Scientist: How does a nanobody grip a site made mostly of loops, where aromatic and sulfur-containing side chains mix with charges and backbone groups that need polar partners? The target is a DUF192 domain-containing protein from Bacillales.

Target sequence: MNSLIRTIPYSIELADSFFKRLRGLMFRKVELKEEGLWIIPCNSIHMCFMNFSIDAVFLSKEGRIVRMVEDLKPWRFVKPIKNAYSVIELPSGTIKRHDLKIGEIIKI

Starting nanobody: EVQLVESGGGLVKPGGSLRLSCAASGFTFSSYYMAWFRQAPGKEREFVSAIPTSGNTGYADSVKGRFTISRDNAKNSLYLQMNSLRAEDTAVYYCAAARAFFRYMSPEDNFEYWGQGTLVTVSS

Co-folded model of the target and the binder:
Amino acid sequence: MNSLIRTIPYSIELADSFFKRLRGLMFRKVELKEEGLWIIPCNSIHMCFMNFSIDAVFLSKEGRIVRMVEDLKPWRFVKPIKNAYSVIELPSGTIKRHDLKIGEIIKI
Amino acid sequence: EVQLVESGGGLVKPGGSLRLSCAASGFTFSSYYMAWFRQAPGKEREFVSAIPTSGNTGYADSVKGRFTISRDNAKNSLYLQMNSLRAEDTAVYYCAAARAFFRYMSPEDNFEYWGQGTLVTVSS
Repeated sequence: MNSLIRTIPYSIELADSFFKRLRGLMFRKVELKEEGLWIIPCNSIHMCFMNFSIDAVFLSKEGRIVRMVEDLKPWRFVKPIKNAYSVIELPSGTIKRHDLKIGEIIKI
Repeated sequence: EVQLVESGGGLVKPGGSLRLSCAASGFTFSSYYMAWFRQAPGKEREFVSAIPTSGNTGYADSVKGRFTISRDNAKNSLYLQMNSLRAEDTAVYYCAAARAFFRYMSPEDNFEYWGQGTLVTVSS
């Protein structure tokens, strides 16, 4: 299973500015559509002031899925995950649609 | 010196109401995110409600529809109106302030200033 590499066919943006790393999708009104945001480093997120749900996929330094949260709703949060190094924020339903599994490697 | 001083706690019967206040000093109140947290005996501190510098407020699911957060920037004060109180609302309530609100950490870790808390007891 650790050899299975997955590619998600969405436009995934690296959060490469201070503001994107600060807020991410906070206050955004339009849901994600075949797109995502990748935040590094990150082992925890909160959904305060979010206007839509997302799927959150937490990765190790090696890019391996260590935790997934489906349909993470506004005003919820994910406590720090010990082995997580980054997170990909994706449209709600993406984990199920692409049958993502813990232990798989995400190629971005 | 930054200070956050909560008041308004007390003993109230189930179904009752209380209004908490938090008087802030030592910083530019209008520029800060403000929040209420609470800690019940034997439990971890939990998020209750937050209010941004501008825009929509938010609430934990357990209090949504019963509690209302507000602020008065002219008076440097934060409020929590608590209606339809239940026994499970018994806790020490804390006022907290954050200059910036980073999504990529826990809500609690964003807050650099905390009050001492005010006790709310909901009992028959």

Colleague: It has to cover the greasy surfaces while satisfying the polar groups it buries. All the structures and binding effects here are computed, and none is measured. Each variant is compared with the reference, the best design so far. Numbering runs sequentially along each chain, without an antibody scheme.

Scientist: Binder Gly58, in CDR2, only grazes target Trp75. What happens with glycine 58 to isoleucine?

Colleague: Predicted affinity is far lower, so glycine stays. The variant cannot be placed reliably on the target, leaving its contacts unknown. Perhaps a branched side chain lacks room, or the backbone needs glycine's flexibility.

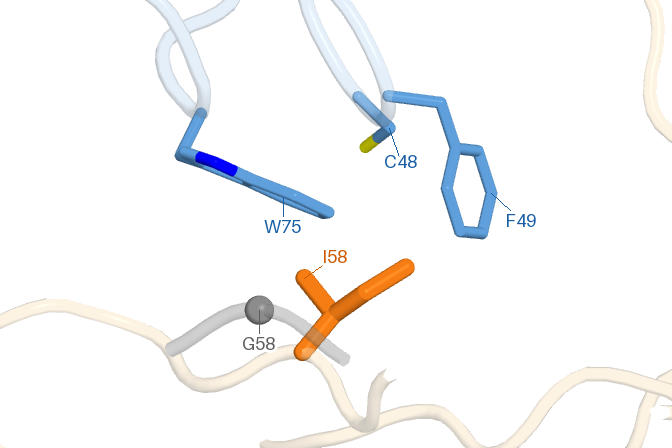
Glycine 58 to isoleucine, with the old residue gray, the new orange, and target Cys48, Phe49 and Trp75 blue. Dashes in these pictures mark polar contacts in a single prediction; the text follows the consensus of the predictions, so the two can differ.

Scientist: In CDR3, binder Arg103 forms a salt bridge with target Glu89, hydrogen-bonds to the backbone of Leu22 and His46, and lies against Arg23, Met26, His46 and Met50. What about arginine 103 to asparagine?

Colleague: Computed binding goes down sharply, and the reference stands. No trustworthy bound structure emerges, but asparagine lacks the positive charge and is probably too short to span those partners.

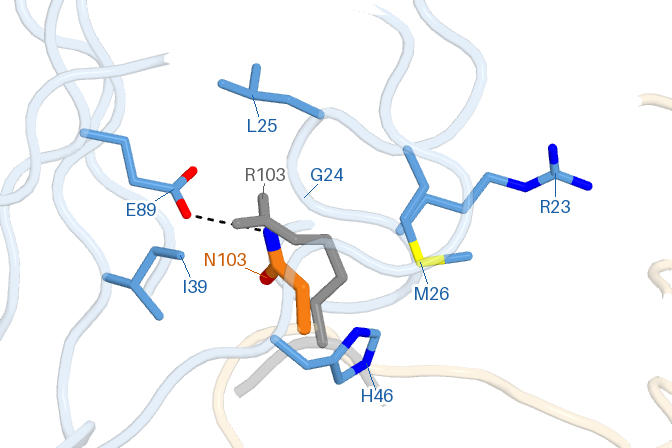
Arginine 103 to asparagine, with target Arg23, Met26, His46 and Glu89.

Scientist: And arginine 103 to threonine, replacing that same partner of target Glu89?

Colleague: It is predicted to bind far worse too, so arginine remains. Again the bound arrangement is uncertain. A small polar group apparently cannot replace arginine's reach and charge.

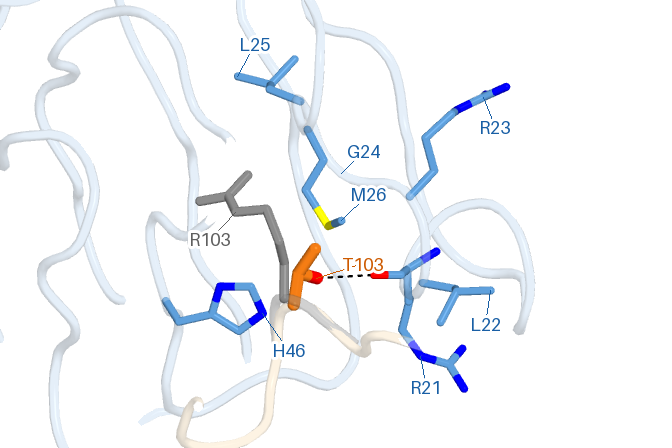
Arginine 103 to threonine, with target Leu22, Arg23, Met26 and His46.

Scientist: Binder Pro52, in CDR2, rests against target Phe49. What does proline 52 to serine do?

Colleague: It is expected to help, and Ser52 enters the reference. Serine touches target Phe27 as well as Phe49, and binder Asn56 now reaches both rings. A smaller, less constrained residue may let the loop settle against this aromatic patch.

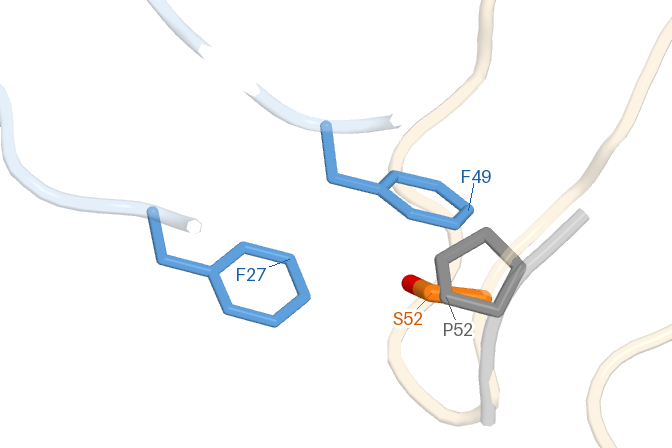
Proline 52 to serine, with target Phe27 and Phe49.

Scientist: Binder Ala100, in CDR3, just brushes target Leu22. How does alanine 100 to tyrosine fare?

Colleague: Predicted affinity is higher, and Tyr100 is carried forward. The tyrosine makes fuller contact with Leu22, in a target helix. Its broad ring probably covers hydrophobic surface that a methyl group can hardly reach.

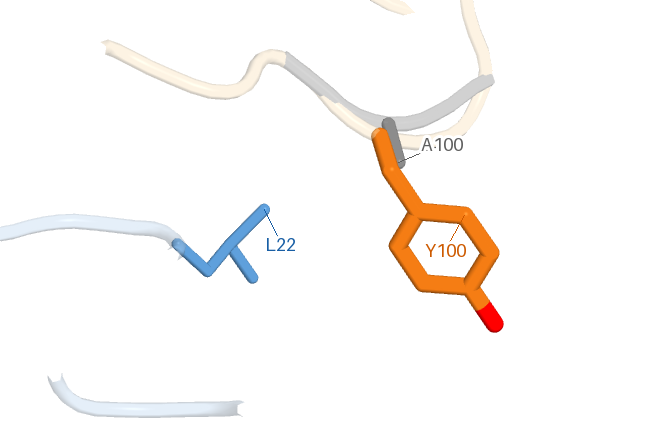
Alanine 100 to tyrosine, beside target Leu22.

Scientist: Binder Ser106, also in CDR3, lightly touches target Ser44 and His46. What about serine 106 to aspartate?

Colleague: Computed binding is about the same, so the reference keeps serine. Aspartate only skims target Ser44. Elsewhere, binder Phe47 gains contact with target Phe77, while binder Pro107 loses target Cys48. The new charge forms no salt bridge, which may be why it adds nothing.

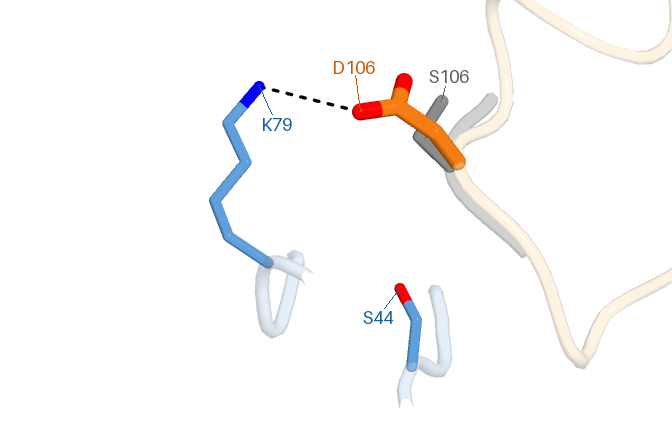
Serine 106 to aspartate, with target Ser44 and Lys79.

Scientist: In the reference, binder Ala50 of CDR2 sits against target Phe49 and Trp75. What follows from alanine 50 to tyrosine?

Colleague: That edit is expected to hurt badly and is dropped. Tyrosine touches both rings and adds target Cys48, so the contacts alone do not explain the loss. The space may suit a methyl group and accept a ring only with strain.

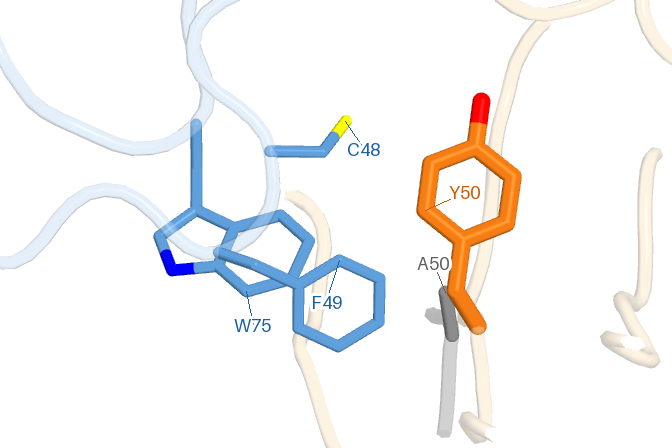
Alanine 50 to tyrosine, with target Cys48, Phe49 and Trp75.

Scientist: Binder Thr57, in CDR2, has only glancing contact with target Phe49 and Trp75. What about threonine 57 to tryptophan?

Colleague: This variant is predicted to bind better and becomes the reference. Yet tryptophan stays just as marginal to those residues, and binder Ala50 loses its contact with target Trp75. The contacts offer no clear reason for the gain.

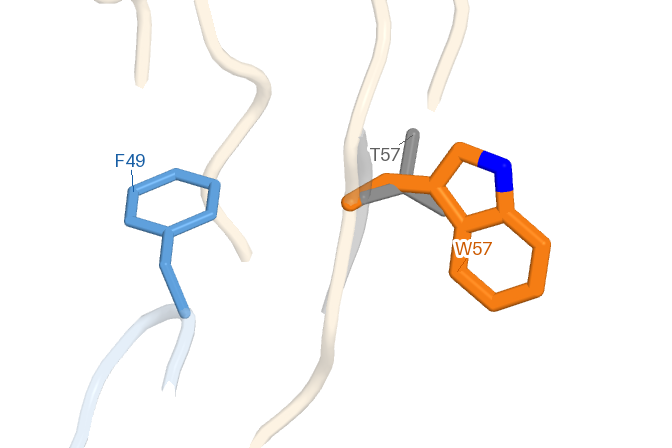
Threonine 57 to tryptophan, near target Phe49.

Scientist: Further along CDR2, binder Tyr59 scarcely reaches target Trp75. What does tyrosine 59 to threonine do?

Colleague: Predicted affinity is essentially unchanged, and tyrosine stays. Threonine is equally peripheral, suggesting that the ring contributes little. A salt bridge between binder framework Glu44 and target Lys79 also disappears without evident cost.

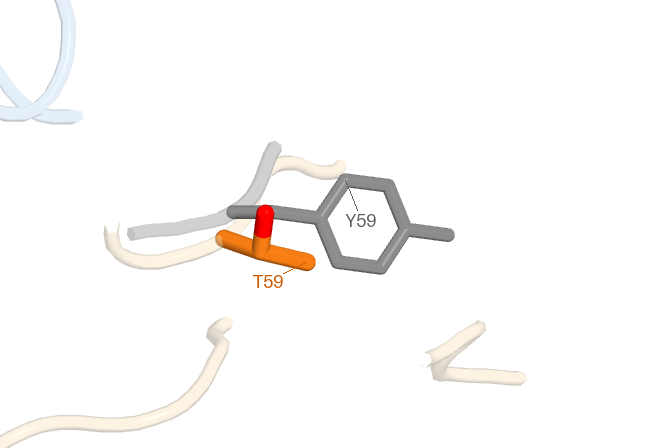
Tyrosine 59 to threonine, with no target residue close enough to be drawn.

Scientist: Binder Met105, in CDR3, skirts target Ser44, Ile45 and His46. How about methionine 105 to phenylalanine?

Colleague: Computed binding goes down, so the edit is left out. Phenylalanine meets the same residues just as lightly, while neighboring binder Tyr104 loses its packing against target Glu89. The rigid ring may disturb that neighbor without gaining anything itself.

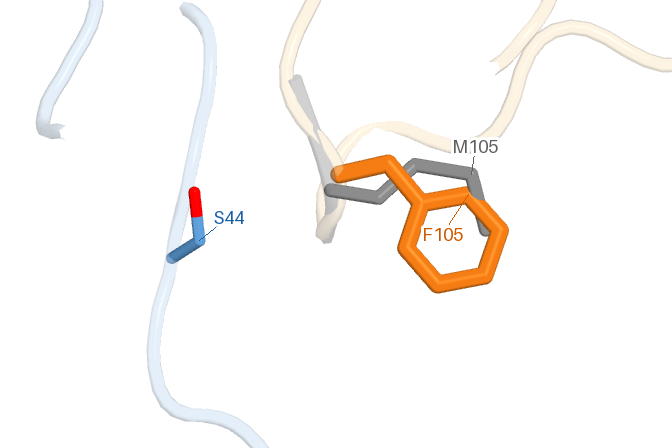
Methionine 105 to phenylalanine, beside target Ser44.

Scientist: Starting from those same light contacts, what about methionine 105 to glutamine?

Colleague: It is predicted to bind about equally well, and methionine remains. The light contacts persist. Glutamine and methionine are both flexible and similar in length, so shape may matter more here than hydrophobicity.

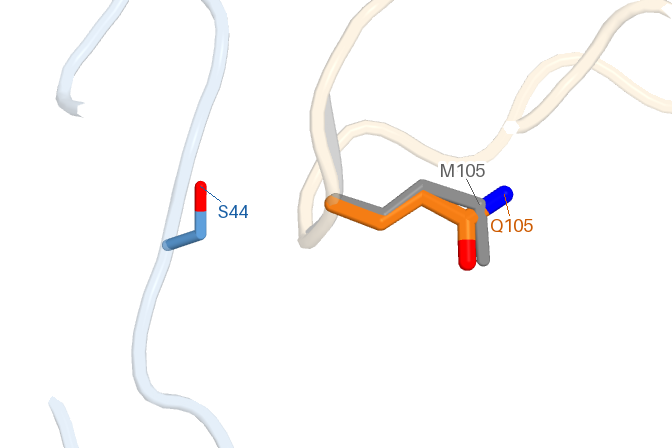
Methionine 105 to glutamine, beside target Ser44.

Scientist: Binder Arg103 links the target's Leu22 and His46 backbone with Glu89. What happens with arginine 103 to tryptophan?

Colleague: Predicted affinity is lower, and arginine is retained. Tryptophan hydrogen-bonds to the backbone of target Lys20 and Arg21 and meets a broad surface including Met26, Leu37, Ile39, Ile45 and Val87. The main-chain bond with His46 survives, but the Leu22 bond and the salt bridge go. Binder Tyr104 also loses its hydrogen bond to target Glu89 and its contacts with Gly24 and Ile45. The added hydrophobic contact probably cannot repay those losses.

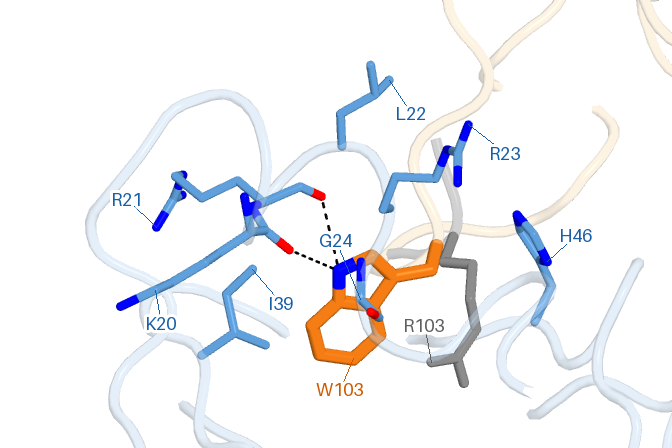
Arginine 103 to tryptophan, with target Lys20, Arg21, Gly24, Ile39 and His46.

Scientist: Binder Ser52 now lies against target Phe27 and Phe49. What about serine 52 to valine?

Colleague: It is expected to hurt, so serine stays. Valine keeps both aromatic contacts. Binder Tyr33 gains target Met26 and binder Ala50 regains target Trp75, while binder Glu44 loses its salt bridge to target Lys79. That bridge also vanishes harmlessly with the edit at 59, making it a weak explanation. Since serine outranks both proline and valine, small size or polarity may be what counts.

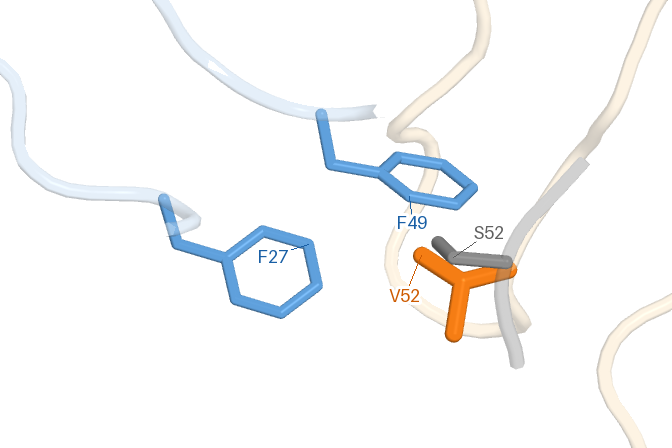
Serine 52 to valine, with target Phe27 and Phe49.

Scientist: And arginine 103 to tyrosine, where the binder's arginine pairs with target Glu89 and runs alongside Met26 and Met50?

Colleague: The variant is predicted to bind worse and is set aside. Tyrosine keeps the main-chain bonds with target Leu22 and His46 and hydrogen-bonds to Glu89, but supplies no salt bridge. It contacts target Gly24 and Ile39, which binder Tyr104 loses, and binder Ala50 parts from target Phe49. Like tryptophan, it seems to give up the charge while competing with its neighbor for space.

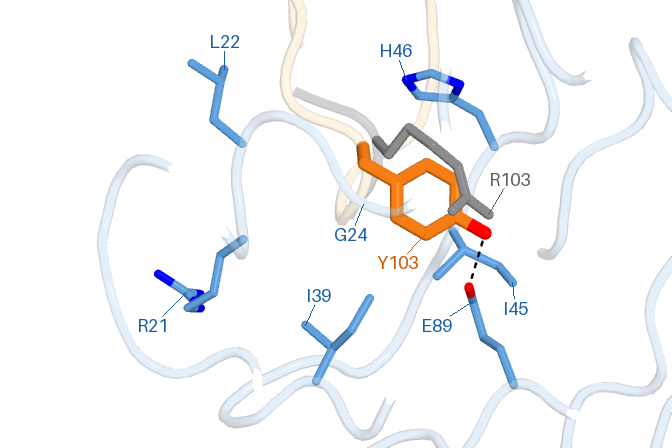
Arginine 103 to tyrosine, with target Leu22, Gly24, Ile39, His46 and Glu89.

Scientist: Binder Phe102, in CDR3, leans on target Phe18 and Leu22, and its backbone hydrogen-bonds to His46. What does phenylalanine 102 to serine do?

Colleague: Computed binding goes up, and Ser102 joins the reference. Serine gives up target Phe18 but keeps the Leu22 contact and the His46 bond, while binder Phe101 gains target Met26. Removing the ring may let the loop seat more comfortably, with the backbone still doing its job.

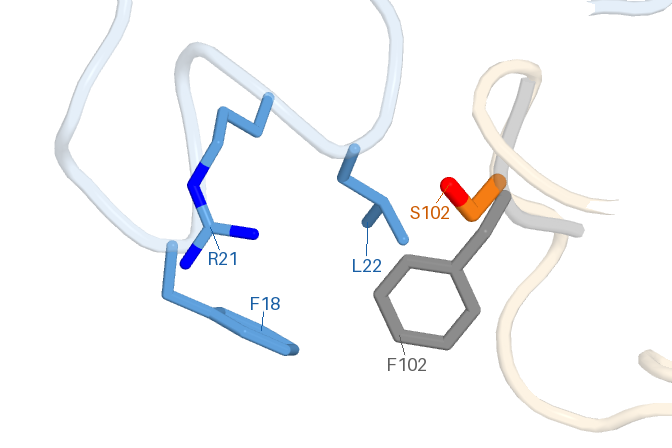
Phenylalanine 102 to serine, with target Phe18, Arg21 and Leu22.

Scientist: Binder Pro107, in CDR3, contacts target His46 and Phe77. How does proline 107 to phenylalanine fare?

Colleague: Predicted affinity is lower, so proline is kept. Phenylalanine holds those contacts and adds target Cys48. Binder Met105 gains a backbone hydrogen bond with target Ser44, and binder Tyr33 reaches target Met26. However, target Leu22 loses both its contact with binder Ser102 and its backbone bond with binder Arg103, and binder Ala50 loses target Phe49. Proline probably holds CDR3 in a shape that engages the target helix.

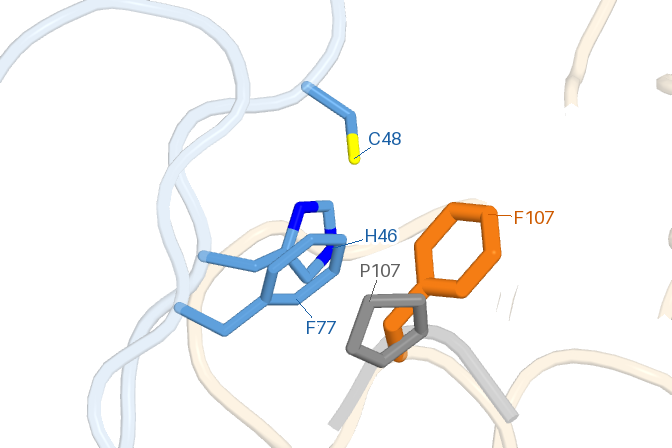
Proline 107 to phenylalanine, with target His46, Cys48 and Phe77.

Scientist: Which design comes out best overall?

Colleague: The one combining proline 52 to serine, threonine 57 to tryptophan, alanine 100 to tyrosine and phenylalanine 102 to serine. It is predicted to bind far better than the start, with a confidently modelled interface.

Final nanobody: EVQLVESGGGLVKPGGSLRLSCAASGFTFSSYYMAWFRQAPGKEREFVSAISTSGNWGYADSVKGRFTISRDNAKNSLYLQMNSLRAEDTAVYYCAAARYFSRYMSPEDNFEYWGQGTLVTVSS

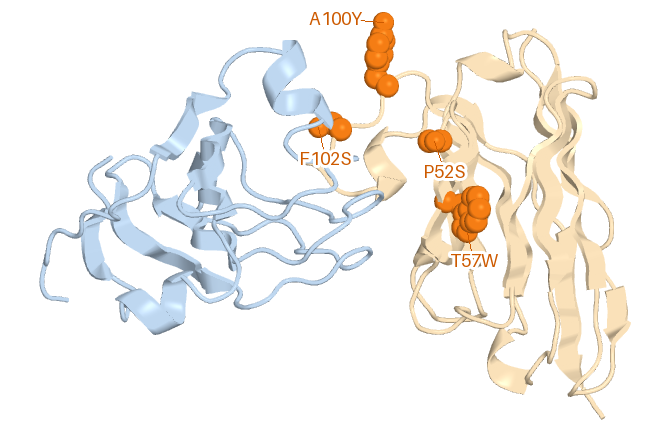
The whole final complex, with the target pale blue, the binder pale orange and the side chains that differ from the start as orange spheres.

Scientist: So what does this target want from a binder?

Colleague: The predictions favor a CDR3 built around Arg103, whose long, charged side chain reaches target Glu89 while its backbone pairs with Leu22 and His46. Beside it, binder Tyr104 also hydrogen-bonds to target Glu89, and binder Phe101 covers target Met26, His46, Cys48 and Phe49, though no variant tests either directly. In the rest of that loop they favor tyrosine at 100, serine over phenylalanine at 102, a flexible chain at 105 and proline at 107.

Target Phe27 and Phe49 form another patch, met by binder Tyr33, Ser52 and Asn56. From the binder's framework, Phe47 meets target Trp75 and Phe77, and Asp61 pairs with target Arg76. In CDR2, the predictions favor small residues at 50, 52 and 58, plus tryptophan at 57 for unclear reasons. They argue against bulk at those small positions, phenylalanine at 105 or 107, and short polar or aromatic replacements for Arg103, even when the new side chain touches more of the target.